Engineer: How does an antibody grip a surface where acidic side chains lie among aromatic and oily ones? That is the problem at this site on a DUF4253 domain-containing protein from Cyanophyceae.

The target: MNYDEAILKIRELGTNGCNYDVSTDDVLAKLDEWSLKIKFEVLEVTQDSVTIHFQTLPKDTAKFAEEIYQFCPDTVDQHFGCFDEMIESFTEADEDIPEDVYQLIEGVDFSDENYGLILLERALKIDGHVQLWWD

The starting Fv: VH: QVQLQQSGAELVRPGTSVKVSCKASGYVYPYEKMEWIKQRPGQGLEWIGVIIPMLTLMNYNEKFRVKATLTADKSSSTAYMQLSSLTSDDSAVYFCARGSFNYWGQGTLVTVSA VL: DIVMTQAAPSVPVTPGESVSISCRSSKSLVDRKGNTWLFWFLQRPGQSPQVLIYRVSNRRSGVPDRFSGSGSGTAFTLRISRVEAEDVGVYYCMQQLRSPLTFGSGTRLEIK

Co-folded model of the target and the binder:
């Protein structure tokens, strides 16, 4: 959906992350801030999520990933920060790692407590998709 | 809204295999997890495993590592679970769930009968 | 595996009263960052399970505020105030700290 449609939908649904003190106005303000510097498309909106395809990224992608994490912690805490068990299970099964997974995880130290944030940054650079979801 | 539609009930014989499908409607987030859960009649819930469909990255409950195979078709937004070497213990309702368990399929009843 | 224990298999309740459902884990559910990975689900008769509470106390969008979660470490409680007829079903706790994800055996809420 285009930007204006997304804004209307967010207002209509009252999309928020109240469990993280993120109001509907906070969501709208963040999208407005991003729209000034970044090209993106909103793919889906629900009462507690916004799914985005970033068509361009800021120059400092590590800083951008950190900004996304601080705004929506579950991008890491429930997604990319949970990859270590999945990779360990895959390796223990002695299975070949898919190329898409390898591009994401190559050289990543999964003992680093910040590995999930590194994966979020890589995913942004690979395909630009993120789901902002607040339980 | 994301909705999950599972394939219909299955009546199958011991020693065969069955494949349950779970189709997502709407946009597919590339890194979203799809969970699979077993519920035997009148009993609680067991986690079978998880797949990230677009990456074909899986993690299994060791109890189900031989029994279940999780796959996905990226082009149709459909995840699959195959159960092999069926026995009466495999008779259950099987659910798919997505979005940190926010969205559940309607369940697929599998009945293994001699 | 982390064992989730719900000691009460059922709890009878009169509509309008309050009830508490207990859950214990065999290990602490707290991660290195201080998050506690305990979840509550409701399965109404003939329906799929639905999540009510994330990480101990956070209600899913759309869940009434008469549902509340509390607890720490290894002991957790789901409280339902002003119980209504549609609250009937089986309540499960679940941990998502470590694979395999494990559920409690369930506590059935019954109208007496």
């Amino acid at each position: 959906m285009n930007y204006d449609e997304a804004i209307l939908k967010i207002r209509e649904l009252g999309t928020n992350g109240c469990n993280y003190d993120v109001s509907t106005d906070d969501v709208l303000a963040k999208l407005d801030e991003w729209s000034l510097k970044i090209k993106f498309e909103v793919l889906e909106v629900t009462q507690d999520s916004v799914t985005i395809h970033f068509q361009t990224l800021p120059k400092d992608t590590a800083k951008f990933a950190e900004e996304i994490y601080q705004f929506c912690p579950d991008t890491v805490d429930q997604h990319f920060g949970c990859f270590d068990e999945m990779i360990e299970s895959f390796t223990e099964a002695d299975e070949d790692i898919p190329e898409d997974v390898y591009q994401l995880i190559e050289g990543v130290d999964f003992s680093d407590e910040n590995y999930g944030l590194i994966l979020l940054e890589r995913a942004l650079k690979i395909d630009g998709h993120v789901q902002l979801w607040w339980d | 809204q994301v909705q999950l539609q599972q394939s219909g009930a299955e009546l199958v014989r011991p020693g065969t295999s069955v494949k349950v499908s779970c189709k997502a409607s709407g946009y597919v987030y590339p890194y979203e997890k799809m969970e699979w859960i077993k519920q035997r009649p009148g009993q609680g819930l067991e986690w079978i495993g998880v797949i990230i469909p677009m990456l074909t990255l899986m993690n299994y409950n060791e109890k189900f590592r031989v029994k279940a195979t999780l796959t996905a078709d990226k082009s149709s937004s459909t995840a699959y679970m195959q159960l092999s070497s069926l026995t009466s213990d495999d008779s259950a309702v099987y659910f798919c769930a997505r979005g940190s368990f926010n969205y559940w399929g309607q369940g697929t009843l599998v009945t293994v009968s001699a | 595996d982390i064992v989730m224990t719900q000691a009460a298999p059922s709890v009878p309740v009169t509509p309008g009263e309050s009830v508490s459902i207990s859950c214990r884990s065999s290990k602490s559910l707290v991660d290195r960052k201080g998050n506690t990975w305990l979840f509550w689900f409701l399965q109404r008769p003939g329906q799929s399970p639905q999540v009510l509470i994330y990480r101990v106390s956070n209600r899913r969008s759309g869940v009434p505020d008469r549902f509340s979660g509390s607890g720490s470490g290894t002991a957790f409680t789901l409280r339902i105030s002003r119980v209504e007829a549609e609250d009937v079903g089986v309540y499960y706790c679940m941990q998502q700290l470590r694979s395999p994800l494990t559920f409690g055996s369930g506590t059935r809420l019954e109208i007496k």

Analyst: It has to cover the oily patches while giving buried polar groups partners. Nothing here is measured; all structures and effects on binding are a model's predictions. Numbering is sequential along each chain, with H: and L: marking the antibody's heavy and light chains and target residues unprefixed.

Engineer: What about lysine in place of H:Tyr29 and valine in place of H:Tyr31?

Analyst: H:Tyr29 lies against His129, Val130 and Gln131, while H:Tyr31 touches Phe80 and Ala123 and hydrogen-bonds to Asp127. This candidate is far less likely to bind, by the model. No reliable pose emerges, suggesting that one or both rings anchor the interface.

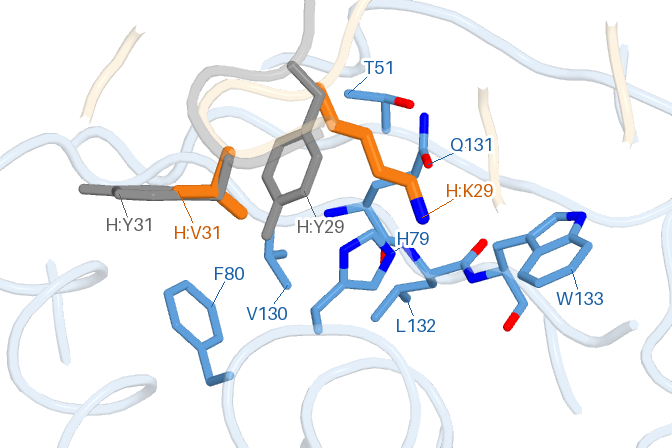
Lysine in place of H:Tyr29 and valine in place of H:Tyr31, overlaid on the earlier pose near Phe80 and Val130, with old side chains gray, new ones orange and target residues blue. These views use one predicted model apiece and draw its polar contacts as dashes; the text goes by what most predictions agree on, which may be fewer bonds.

Engineer: And serine in place of H:Met54?

Analyst: The methionine only grazes Asp100. The edit is predicted to be harmless, without gain, and is not kept. Serine is equally peripheral, though a few polar contacts disappear elsewhere.

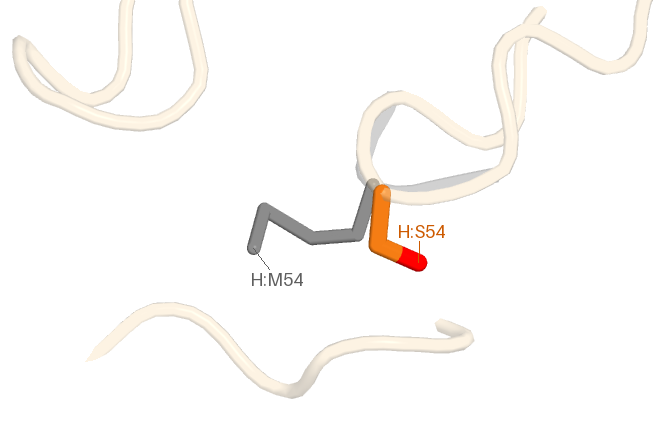
Serine in place of H:Met54, with no target residue close enough to draw.

Engineer: Suppose we put leucine in place of H:Tyr31, isoleucine in place of H:Thr56 and tyrosine in place of L:Ser61.

Analyst: H:Tyr31 bonds to Asp127, H:Thr56 skims Phe90 and Pro98, and L:Ser61 meets Asp48. The combination is predicted to be harmful. Isoleucine stays marginal and the new tyrosine adds Gln47. Leucine keeps Phe80 and bonds to His79 through its backbone, but loses Ala123 and Asp127, a plausible cause.

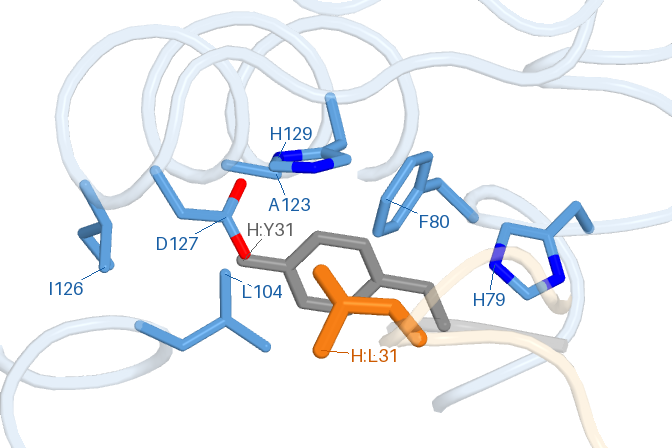
Leucine in place of H:Tyr31, beside Phe80, Ala123 and Asp127.

Engineer: What does glycine in place of H:Tyr29 do?

Analyst: It removes the ring covering His129 through Gln131. The prediction is that this is very harmful. With one edit enough to leave the pose uncertain, that packing looks essential.

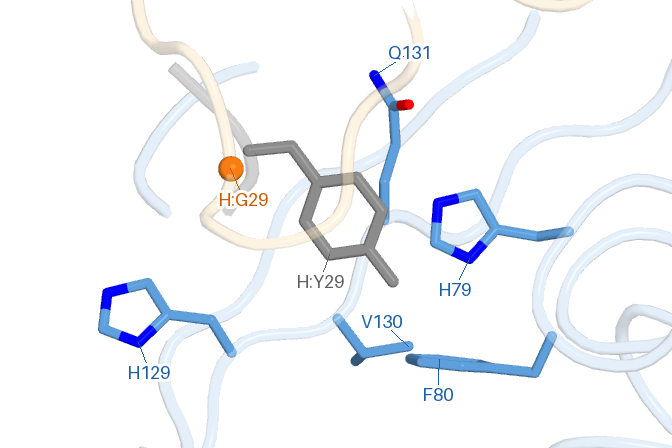
Glycine in place of H:Tyr29, near His129, Val130 and Gln131.

Engineer: Tyrosine in place of L:Trp37, with glutamate in place of L:Ser61?

Analyst: The tryptophan rests on Asp77 and Gln78, the serine on Asp48. By the model, binding is about as likely, so the start remains the running best. Tyrosine retains Gln78 and glutamate meets Gln47, so neither original seems indispensable.

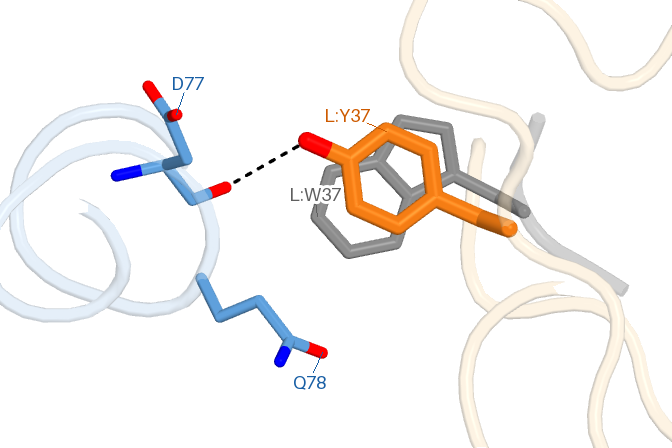
Tyrosine in place of L:Trp37, beside Asp77 and Gln78.

Engineer: How about tryptophan in place of L:Asn58 and lysine in place of L:Arg98?

Analyst: The asparagine contacts Asn19, and the arginine brushes Glu85. The pair is predicted to be helpful, giving a new running best. Tryptophan spans Asn19 and Tyr20 while lysine stays marginal, and L:Arg55 trades its Asp135 salt bridge for contact with Gln78. Added aromatic packing is the likely reason, though neither edit is tested alone.

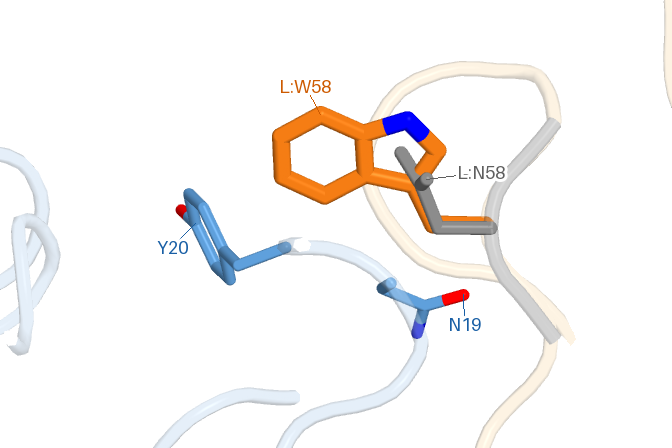
Tryptophan in place of L:Asn58, beside Asn19 and Tyr20.

Engineer: From there, glutamine in place of H:Tyr31 and serine in place of H:Asn59?

Analyst: The tyrosine holds His79, Phe80, Ala123 and Asp127; the asparagine touches Met86 and hydrogen-bonds to Ser89. The model makes this candidate much less likely to bind. It finds no dependable pose, and I suspect the missing ring.

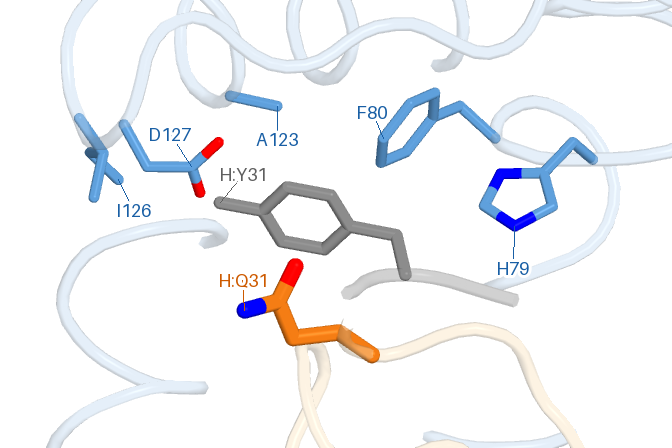
Glutamine in place of H:Tyr31, overlaid on the earlier pose near Phe80 and Asp127.

Engineer: Take arginine in place of H:Tyr27, tyrosine in place of H:Asn59 and asparagine in place of L:Arg55.

Analyst: H:Tyr27 contacts Leu43, Thr51 and His129, H:Asn59 meets Met86 and Ser89, and L:Arg55 touches Gln78 and pairs with Asp74. Together the edits are predicted to be very harmful. Without a trustworthy pose, lost packing, crowding and a broken salt bridge all remain possible causes.

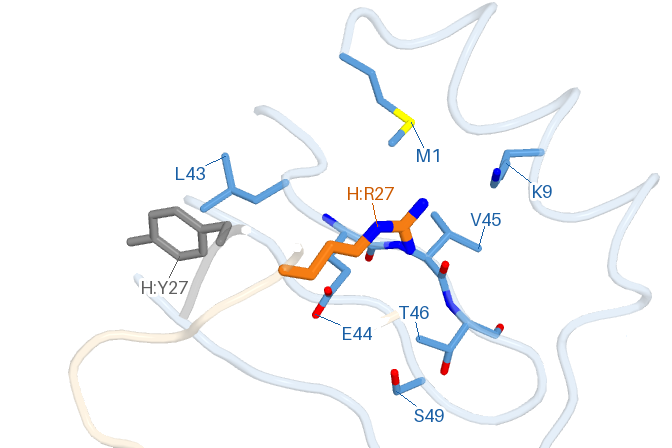
Arginine in place of H:Tyr27, overlaid on the earlier pose near Leu43 and Glu44.

Engineer: What of arginine in place of H:Lys33 and threonine in place of L:Ser99?

Analyst: The lysine now hardly reaches Gln78 and Cys82, and the serine's backbone bonds to Glu85. The edits are predicted to be harmless but are not retained. New hydrogen bonds to the His79 backbone and Glu85 may be offset by H:Asn59 releasing Ser89.

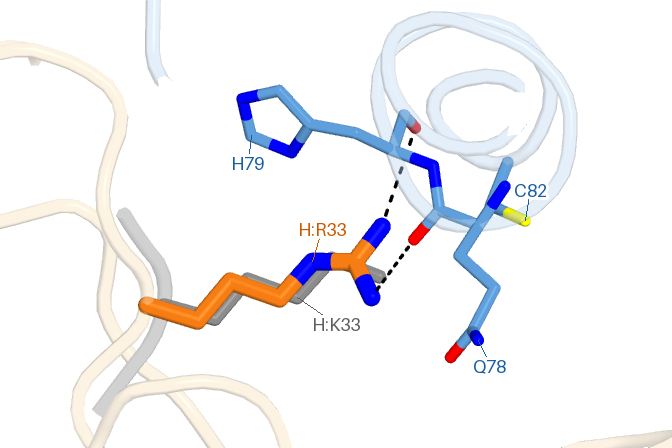
Arginine in place of H:Lys33, near Gln78, His79 and Cys82.

Engineer: And alanine in place of H:Asn59, which touches Met86 and Ser89?

Analyst: Predicted binding hardly changes, and the running best stands. Alanine keeps Met86 only, so the Ser89 hydrogen bond appears worth little.

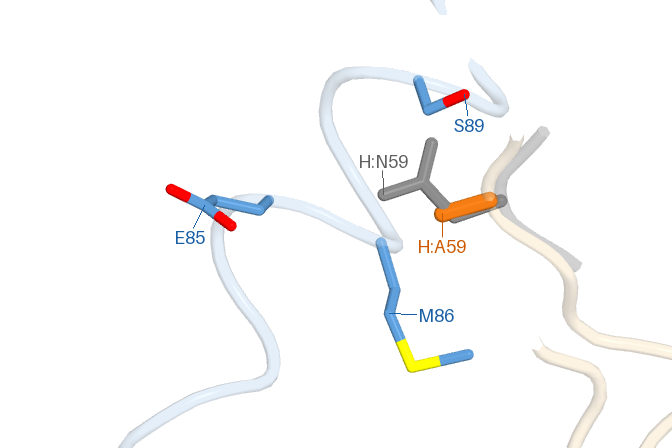
Alanine in place of H:Asn59, near Met86 and Ser89.

Engineer: Asparagine in place of H:Ser100?

Analyst: The serine bonds to Gln78 and sits against Trp133. The model rates the edit harmless, and serine stays. Asparagine reproduces both contacts, which probably explains the tie.

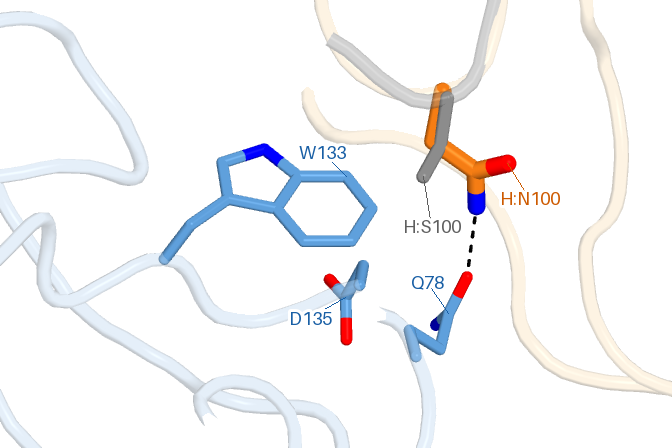
Asparagine in place of H:Ser100, beside Gln78 and Trp133.

Engineer: What happens with leucine in place of H:Lys33?

Analyst: That lysine sits at the fringe of Gln78 and Cys82. This candidate is more likely to bind, by the model, and becomes the running best. Leucine merely grazes His79 and Met86, so its contacts explain little. Shedding a poorly paired charge near oily residues may help, which would fit arginine bringing no evident gain.

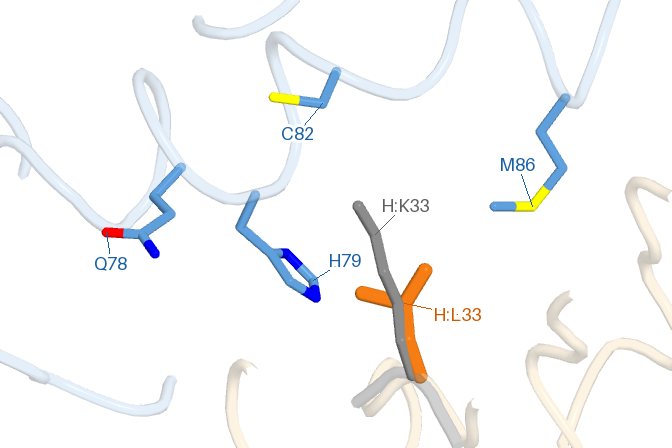
Leucine in place of H:Lys33, near His79 and Met86.

Engineer: And arginine in place of H:Asn102?

Analyst: The asparagine scarcely meets Trp133. The edit is predicted to be neutral and is set aside. Arginine lies against Trp133 and forms a salt bridge with Asp48, perhaps only repaying the cost of shedding water.

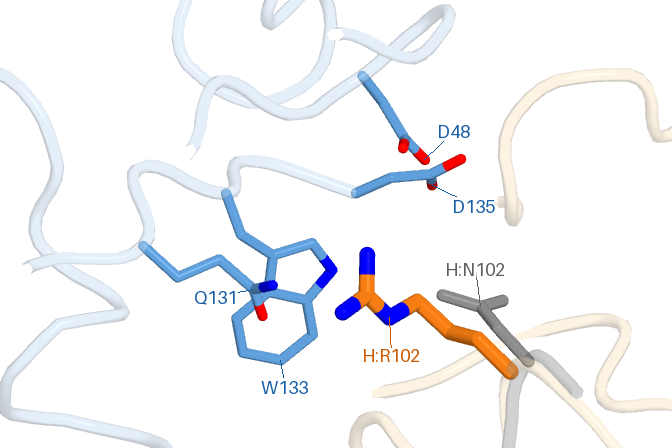
Arginine in place of H:Asn102, near Asp48 and Trp133.

Engineer: What about lysine in place of H:Gly99, arginine in place of H:Asn102 and threonine in place of L:Trp37?

Analyst: Both heavy-chain residues skim Trp133, and L:Trp37 covers Asp77 and Gln78. The trio is predicted to be helpful and carries forward. Lysine and arginine both press against Trp133, lysine bonding to Ser49 and arginine to Gln78 and the Asp135 backbone. Threonine makes no lasting contact, while L:Tyr54 gains bonds to Asn19 and Asp135. Since arginine alone is neutral, the gain presumably needs at least one companion edit.

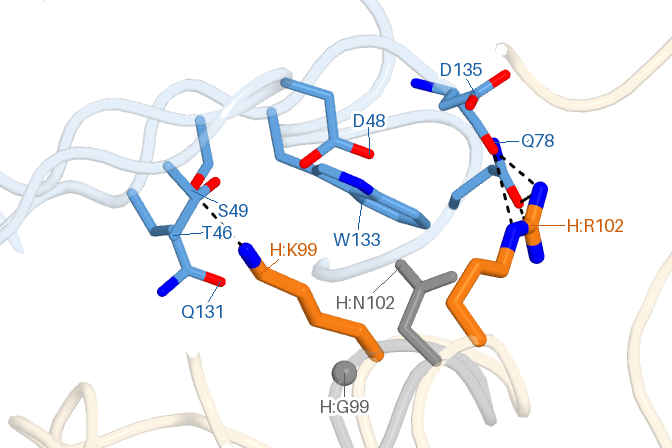
Lysine in place of H:Gly99 and arginine in place of H:Asn102, among Ser49, Gln78, Trp133 and Asp135.

Engineer: Serine in place of L:Lys33, with phenylalanine in place of L:Trp58?

Analyst: The lysine bonds to the Glu113 backbone, and the tryptophan covers Asn19 and Tyr20. By the model, this candidate is less likely to bind. Phenylalanine keeps both neighbors, but serine only brushes Asp77, and bonds to Glu113, Ser111 and Asp135 vanish. Those losses or the smaller ring could be responsible.

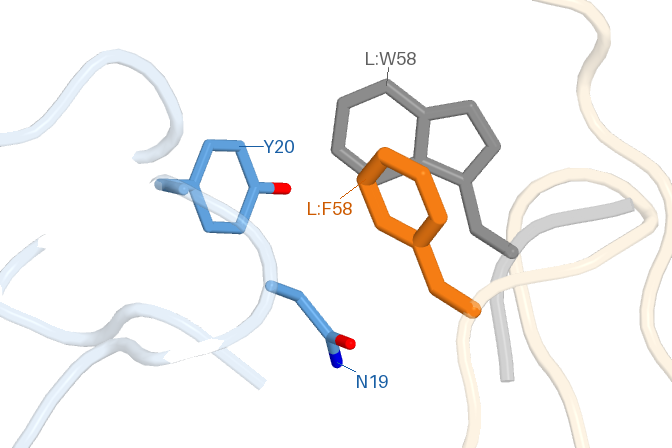
Phenylalanine in place of L:Trp58, beside Asn19 and Tyr20.

Engineer: Which design comes out best overall?

Analyst: The one carrying H:Leu33, H:Lys99, H:Arg102, L:Thr37, L:Trp58 and L:Lys98. By the model, it is far more likely to bind than the start.

Its sequence: VH: QVQLQQSGAELVRPGTSVKVSCKASGYVYPYELMEWIKQRPGQGLEWIGVIIPMLTLMNYNEKFRVKATLTADKSSSTAYMQLSSLTSDDSAVYFCARKSFRYWGQGTLVTVSA VL: DIVMTQAAPSVPVTPGESVSISCRSSKSLVDRKGNTTLFWFLQRPGQSPQVLIYRVSWRRSGVPDRFSGSGSGTAFTLRISRVEAEDVGVYYCMQQLKSPLTFGSGTRLEIK

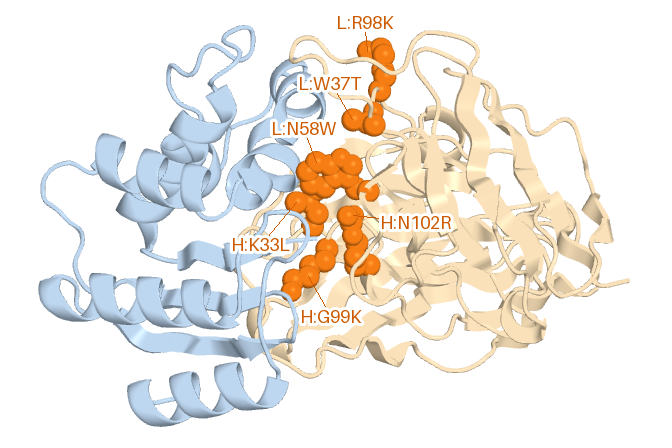
The final complex, with the target pale blue, the binder pale orange and side chains that differ from the start as orange spheres.

Engineer: So what does this target want?

Analyst: The predictions favor keeping H:Tyr29 against His129 through Gln131 and H:Tyr31 between Phe80 and Asp127, probably with H:Tyr27 alongside. Aliphatic H:Leu33, H:Ile52 and H:Leu57 cover the oily patch around Phe83 and Met86. In combination, the predictions also favor long hydrogen-bond donors, H:Lys99 and H:Arg102, at Trp133 and a broad ring, L:Trp58, over Asn19 and Tyr20, with L:Arg55 still pairing with Asp74. They argue against swapping those tyrosines for smaller or charged side chains, and against assuming that an extra hydrogen bond or salt bridge is a gain.